Target, a copper amine oxidase-like N-terminal domain-containing protein from Anaerotignum (possibly one domain of it): MQVLKEDFIVLEQFYPNAQIDSQQICLSLNNNTLTVNGIEKSVRVSPYISENGYVMLPLRELATALPNLEVAWDKERNTACLYTADRWHDLLAEIPLESQTASFHGQPLALREPATEKDGRTFLSLRDAANICGIRNSEITWDAETQTVRIDKDFITYT

Starting design, a 91-residue minibinder: DEEEEEERRRLERLREKFLRIRREFREDILRVKSEEGLKKAFRKYIRRFIEKFREFRNSEGSRYFLKRIFYELDYLYNSFSNQYERKKKGQ

This is the structural model for those sequences.
Amino acid sequence: MQVLKEDFIVLEQFYPNAQIDSQQICLSLNNNTLTVNGIEKSVRVSPYISENGYVMLPLRELATALPNLEVAWDKERNTACLYTADRWHDLLAEIPLESQTASFHGQPLALREPATEKDGRTFLSLRDAANICGIRNSEITWDAETQTVRIDKDFITYT
Amino acid sequence: DEEEEEERRRLERLREKFLRIRREFREDILRVKSEEGLKKAFRKYIRRFIEKFREFRNSEGSRYFLKRIFYELDYLYNSFSNQYERKKKGQ
């Protein structure tokens, strides 16, 4: 059980407009469609399986499906940079292409696969992409029958 | 106008307080050795946030800032929890 859900009752007592906002994100192998809460969106890329057997996810498409994140490209360093999607634009992670090490909150993070460019997008293994995007391992489901990654992510938000 | 400028200064002071609390939280979680230790650290910083920002909880000008704080706390906890789980298995 996630800590934030356990503490939500306490937060609600002090912040009555605090709410749990649930996001269900689906991506399928060889399918250029991303779904958020049942709403389909065409995307240029799809997940794929690496030579080492990892499901690889496109970082920008995943981060853009979340309300709190954005990705920018640093052309000079060939690096994808993850920021908070707000006016403070805080740097959260730096992911150089072809590197097996990312910078994550100022600390090195070993990647299961090198960050890989495909079709103009940065791809990471499922677990690394999820971690960099703040998605718990327990929020991820792989459905082998449909070859679909499903992410059921809860946020505490304030309205 | 002066009301808008006062609200902007108030929000910047809130941001500065948040950044100090976040820095302390990040330093503490680098020393954590267990999932329970991470939960304790997270709850400590939720309590500190609540105590520091209680007077602003119903403020219209603070609504977007509070939303951001909740997103940030969720992001940090989840990301470090995942890394701790991986490190434990890799040892």

The site combined a helical stretch of the target, carrying V3, L4, D7, L11 and F14, with its neighbouring Y15, the strand from K153 to Y158, and loops around N68, W88, H105 and G134. The binder's third helix ran across most of this surface, its second lay against the helical stretch, and its first reached the target's W88, D90 and H105. Every structure and binding outcome described here was computed, not measured.

## Mutant 1: R86Y

R86Y was predicted to bind more weakly than the starting design. Near the end of helix 3, arginine had formed a salt bridge with target D128 and a hydrogen bond to the backbone of target A110. Tyrosine lost both, although it packed against target R112 and R127 and hydrogen-bonded to N137. The charge pairing probably outweighed any repulsion between the original arginine and the target's R112.

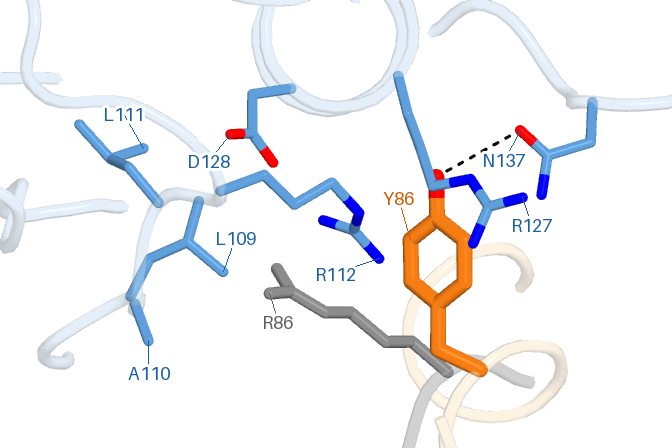
R86Y beside target A110, R112, D128 and N137, with the old side chain gray, the new one orange and target residues blue. Dashes in these pictures mark polar contacts in a single prediction; the text follows the consensus of the predictions, so the two can differ.

## Mutant 2: Y75F + L76I

Y75F + L76I was also expected to be a weaker binder. In mid-helix 3, phenylalanine stayed against target I132, C133 and G134 but had no hydroxyl to hydrogen-bond to the I132 backbone, and it exchanged L69, L92 and H105 for F104. Isoleucine gave up leucine's marginal contact with target H105. The missing polar tip may have mattered, though the pair could not establish that.

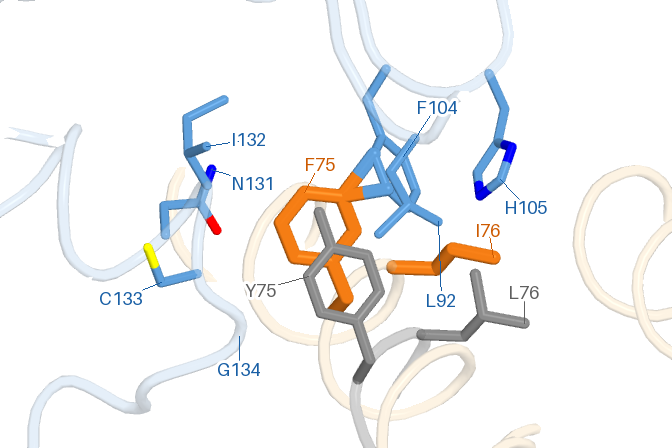
Y75F + L76I near target F104, H105, I132, C133 and G134.

## Mutant 3: L66K + Y77Q

With L66K + Y77Q, predicted binding weakened. Leucine, early in helix 3, had rested against target Y15 and Y158, whereas lysine reached only Y158. Farther along, glutamine traded tyrosine's packing on target V3 for a hydrogen bond to R136. Both mutations reduced nonpolar contact, so either could have been responsible.

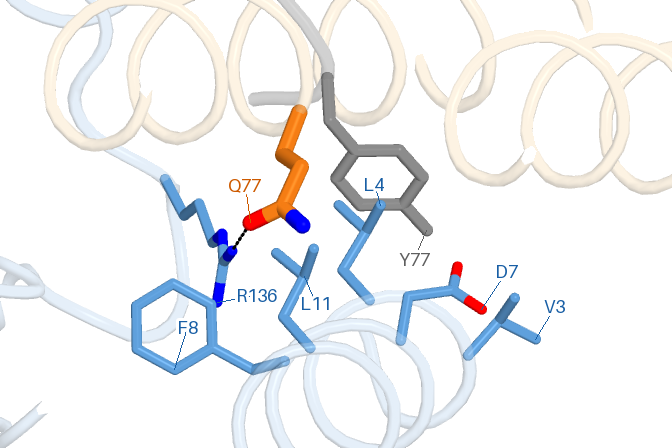
Y77Q with target V3, L4 and R136.

## Mutant 4: L66N

L66N was predicted to bind far more weakly, and no reliable bound arrangement emerged. New contacts therefore could not be read. A short, polar amide was presumably a poor substitute for leucine against the rings of target Y15 and Y158, and asparagine also tends to destabilize helices.

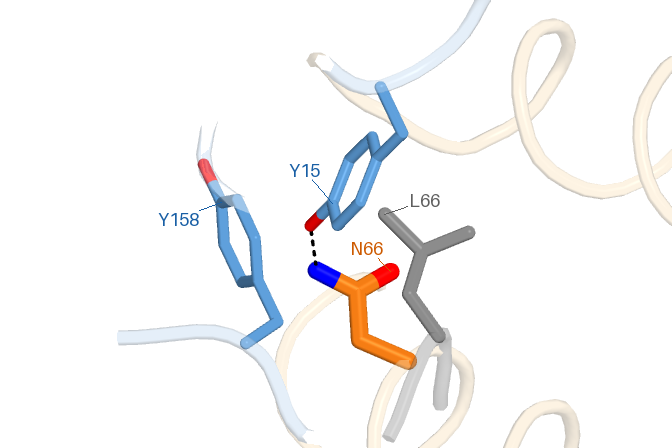
L66N with target Y15 and Y158.

## Mutant 5: K67L

K67L left predicted binding about the same. The helix 3 lysine had only grazed target T157 and Y158, while leucine settled against I156 and Y158. Elsewhere, binder R26 and R57 lost hydrogen bonds to the target backbone as R63 gained one to target Y158. The extra packing brought no net benefit, and the starting design remained the current lead.

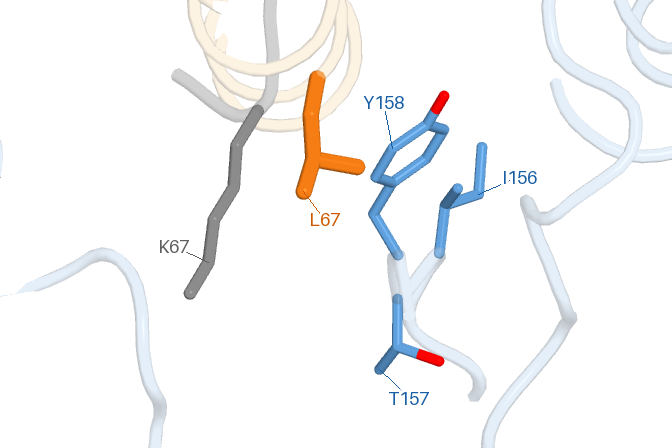
K67L beside target I156, T157 and Y158.

## Mutant 6: R15D + L76S

R15D + L76S was expected to be a much weaker binder and could not be placed on the target with confidence. In helix 1, arginine had lain against target W88 and paired with D90, so aspartate plausibly introduced repulsion. Serine, meanwhile, removed a bulky helix 3 side chain that may have supported the binder's fold. Their effects could not be separated.

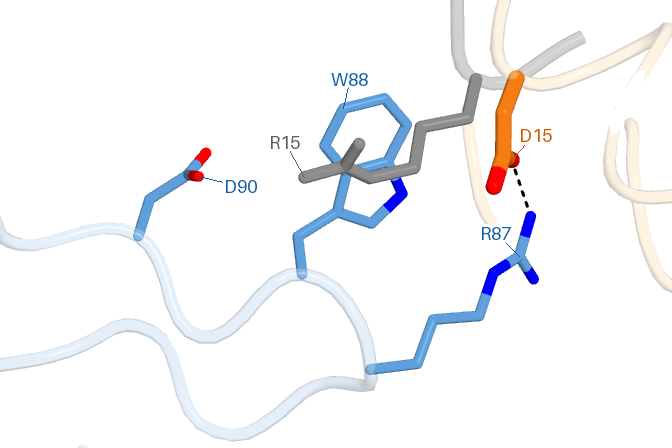
R15D near target R87, W88 and D90.

## Mutant 7: I46W + D74N

Weaker binding was predicted for I46W + D74N. Tryptophan in helix 2 touched target D7, as isoleucine had, while nearby binder I50 slipped off target L11 and Y15. In helix 3, the neutral asparagine lost aspartate's salt bridge with target K153 and most of its contact with L4. Lost charge pairing and added bulk were both plausible causes.

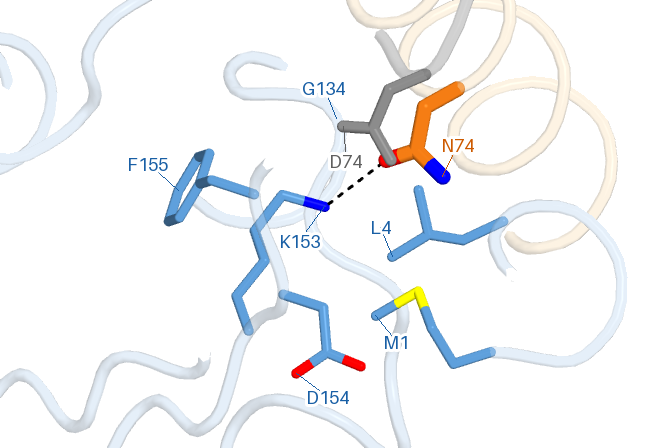
D74N with target M1, L4 and K153.

## Mutant 8: L30G

L30G was predicted to bind about as well as the current lead. Neither leucine nor glycine at this helix 1 position made lasting contact with the target. Binder R26 lost its hydrogen bond to the backbone of target H105 at no evident cost. The mutation was not kept.

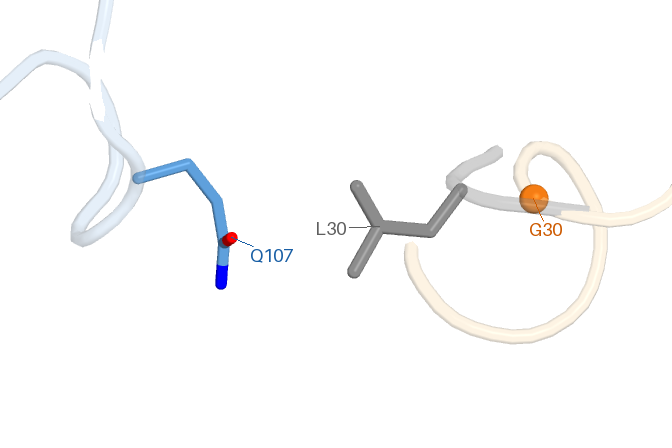
L30G with target Q107.

## Mutant 9: F65N + Y71F

For F65N + Y71F, both in helix 3, expected binding was essentially unchanged. Asparagine largely gave up phenylalanine's contact with target W88. At position 71, the ring stayed on target N68 but exchanged P67 and F155 for L69. Neither the first ring nor the second's hydroxyl appeared essential, although opposing effects could have cancelled. Neither mutation was carried forward.

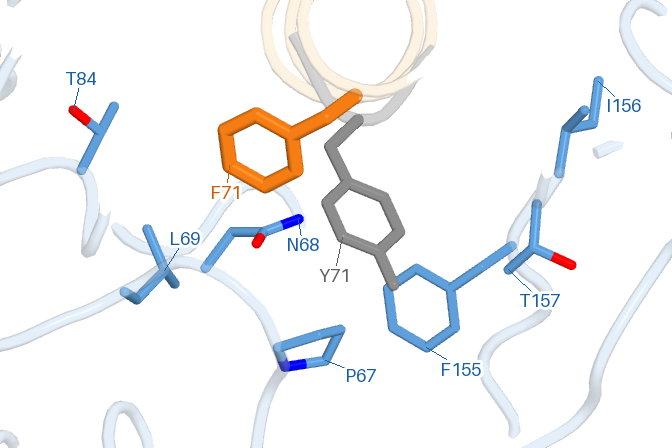
Y71F near target P67, N68, L69 and F155.

## Mutant 10: Y75R

Y75R was predicted to bind far more tightly and became the current lead. Tyrosine had packed among target L69, L92, H105 and I132 to G134, hydrogen-bonding to the I132 backbone. Arginine retained L69 and G134 and hydrogen-bonded to target N68 instead. Binder E12 also gained a hydrogen bond to target W88, and binder D74 came against target F155.

The new residue touched less of the target, so extent of packing did not explain the gain. A long, flexible chain with a hydrogen-bond donor at its tip may have suited this partly polar spot better than either aromatic ring.

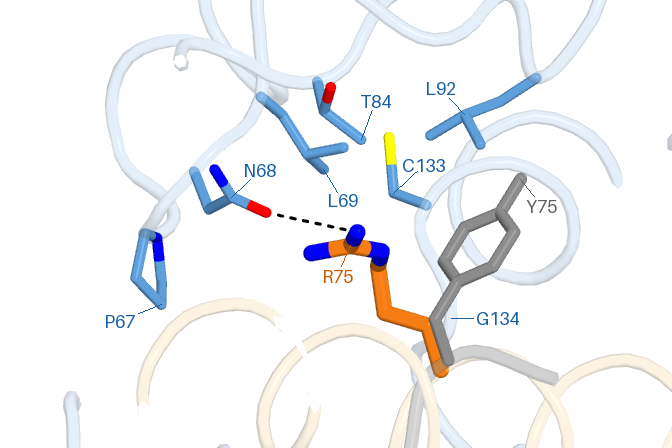
Y75R among target P67, N68, L69 and G134.

## Mutant 11: D74L + Y77I

Against the new lead, D74L + Y77I was expected to be a far weaker binder. Leucine lost aspartate's salt bridge with target K153 and its contact with F155, and only brushed V3 and L4. One helical turn away, isoleucine scarcely reached target V3, where tyrosine had rested. Both mutants lacking D74 had fared poorly, which suggested a role for its charge, but each carried a second mutation.

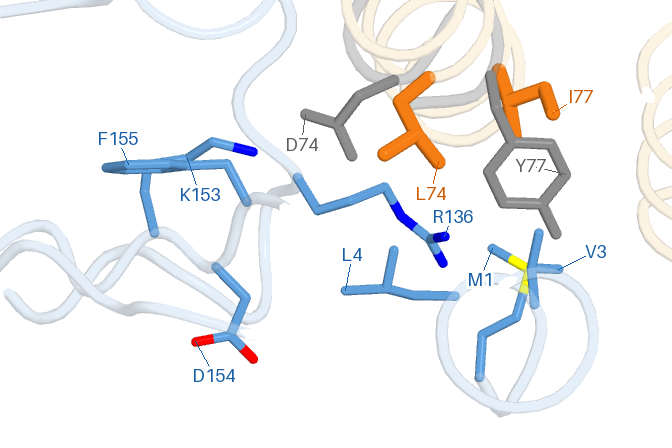
D74L + Y77I with target V3, L4, K153 and F155.

## Mutant 12: R15H + R68I

R15H + R68I was predicted to bind more tightly, and both mutations joined Y75R in the current lead. Histidine stayed against target W88 and replaced the salt bridge to D90 with a hydrogen bond, so a full positive charge seemed unnecessary there. In helix 3, isoleucine touched target N68 and D86, as arginine had.

Nearby, binder Y64 gained packing on target R87, and binder R75 hydrogen-bonded to the backbone of target P67. Smaller side chains may have let the binder sit closer to these loops, but neither mutation could be credited alone.

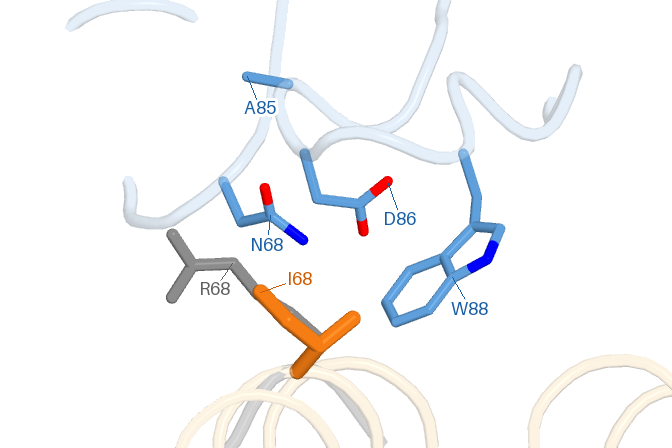
R68I beside target N68, D86 and W88.

## Mutant 13: K39V + F70W

K39V + F70W was expected to be a weaker binder than the current lead. Valine in helix 2 preserved lysine's contact with target V3. In helix 3, phenylalanine had fitted among target L11, Y15, I156 and Y158, but tryptophan kept only I156 and turned toward L4 and D7. Binder I50, R54 and R57 also lost backbone hydrogen bonds to target Y15 or Y158. The larger ring was the likelier cause, though it was not tested alone.

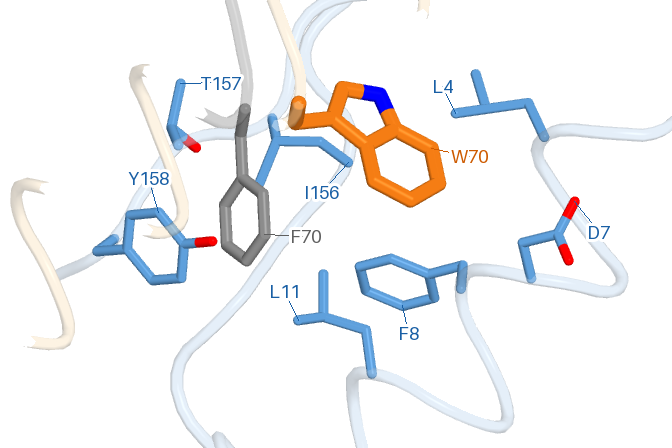
F70W among target L4, D7, L11, I156 and Y158.

## Mutant 14: Q83F

Predicted binding fell with Q83F. Glutamine, late in helix 3, had packed against target L109, whereas phenylalanine made only glancing contact with L109 and N131. Binder S79 also lost its packing on target N131. Despite the nonpolar neighbour, a rigid ring apparently fitted this edge less well than a flexible amide.

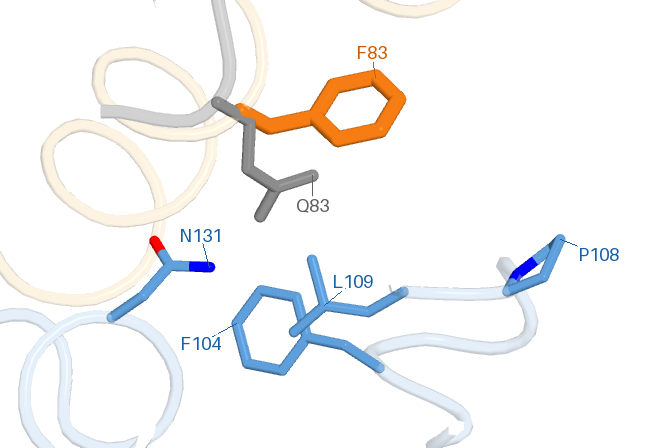
Q83F near target F104, L109 and N131.

## Mutant 15: L66I

L66I was predicted to bind about as tightly as the current lead and was not adopted. Isoleucine kept leucine's contacts with target Y15 and Y158. Taken with the lysine and asparagine mutants, this suggested that the position needed nonpolar bulk more than a particular branching pattern.

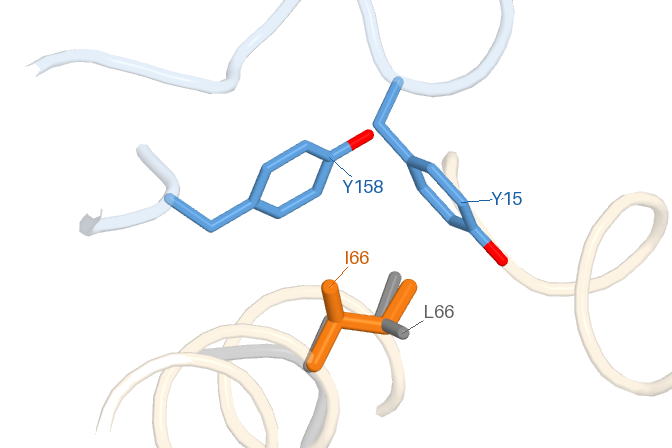
L66I against target Y15 and Y158.

## Mutant 16: I46L

I46L made no clear difference to expected binding, and the lead was retained. Isoleucine in helix 2 now only skimmed target L4, while leucine packed on both L4 and D7. Binder R57, however, lost its hydrogen bond to the backbone of target F14. The two isomers seemed interchangeable here.

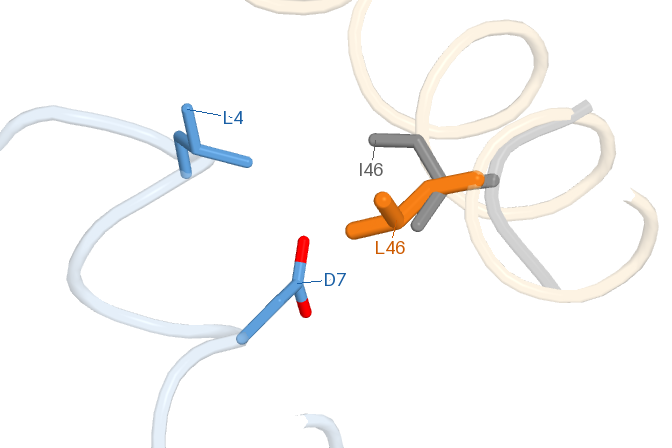
I46L beside target L4 and D7.

## Mutant 17: E12K

E12K was expected to be a comparable binder and was not kept. The helix 1 glutamate had hydrogen-bonded to target W88, and lysine found no stable partner. That bond had appeared alongside Y75R, so its apparently harmless loss argued against it being the source of that gain.

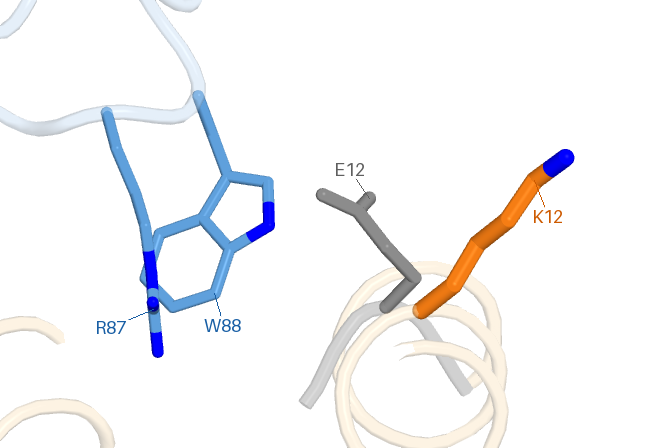
E12K near target R87 and W88.

## Mutant 18: L76I

With L76I alone, predicted binding held steady, and the lead stayed as it was. Both residues packed against target H105 from helix 3. This tolerance pointed to Y75F as the likelier liability in mutant 2, although the surrounding sequence had since changed.

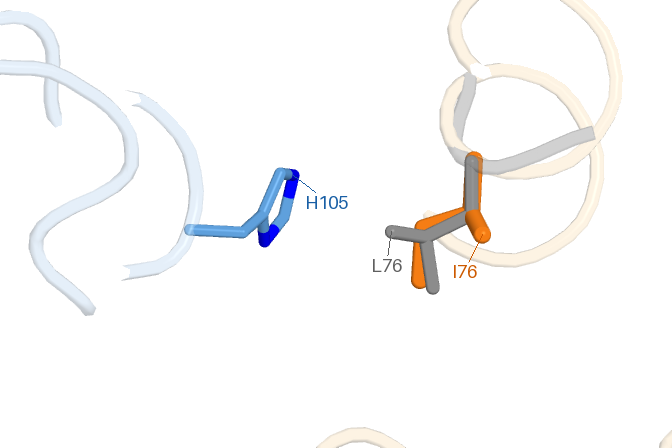
L76I against target H105.

## The design and its site

The best design was that of mutant 12, carrying R15H + R68I + Y75R. It had a confidently modelled interface and was predicted to bind far more tightly than the starting design.

Final sequence: DEEEEEERRRLERLHEKFLRIRREFREDILRVKSEEGLKKAFRKYIRRFIEKFREFRNSEGSRYFLKIIFYELDRLYNSFSNQYERKKKGQ

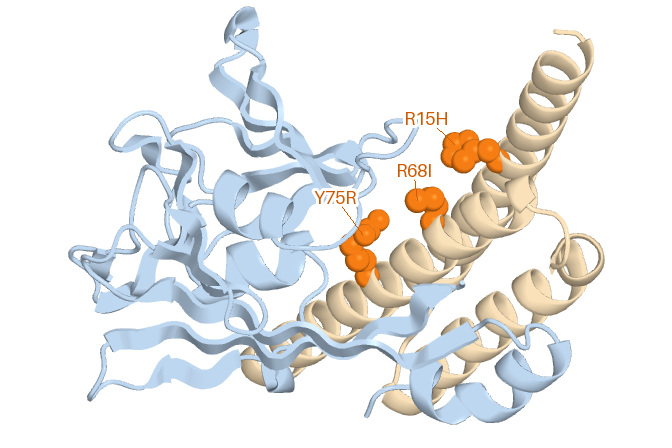
The final complex, with the target pale blue, the binder pale orange and the side chains that differ from the start as orange spheres.

The predictions favored a binder whose third helix combined well-fitted nonpolar side chains with specific polar partners. The target's patch of L11, Y15, I156 and Y158 was best served by leucine or isoleucine at binder position 66 and phenylalanine at 70, with I50 alongside from helix 2. Arginine at binder position 75, reaching toward target P67 and N68, gave the clearest single gain. The predictions also favored keeping binder R86 opposite target D128, glutamine at 83 beside target L109 and, less certainly, D74 opposite target K153 and Y77 over target V3. Histidine at binder position 15 and isoleucine at 68 were favored as a pair around the target's D86 to D90 loop.

Asparagine at binder position 66, tyrosine at 86 and phenylalanine at 83 were each disfavored on their own. Aspartate at 15, lysine at 66, tryptophan at 46 or 70, phenylalanine at 75, serine at 76 and removal of the charge at 74 were suspect, but were seen only in combinations. Binder positions 12, 30 and 67 tolerated the changes tried, as did 46 and 76 when leucine and isoleucine were exchanged. Added bulk or packing alone did not improve predicted binding.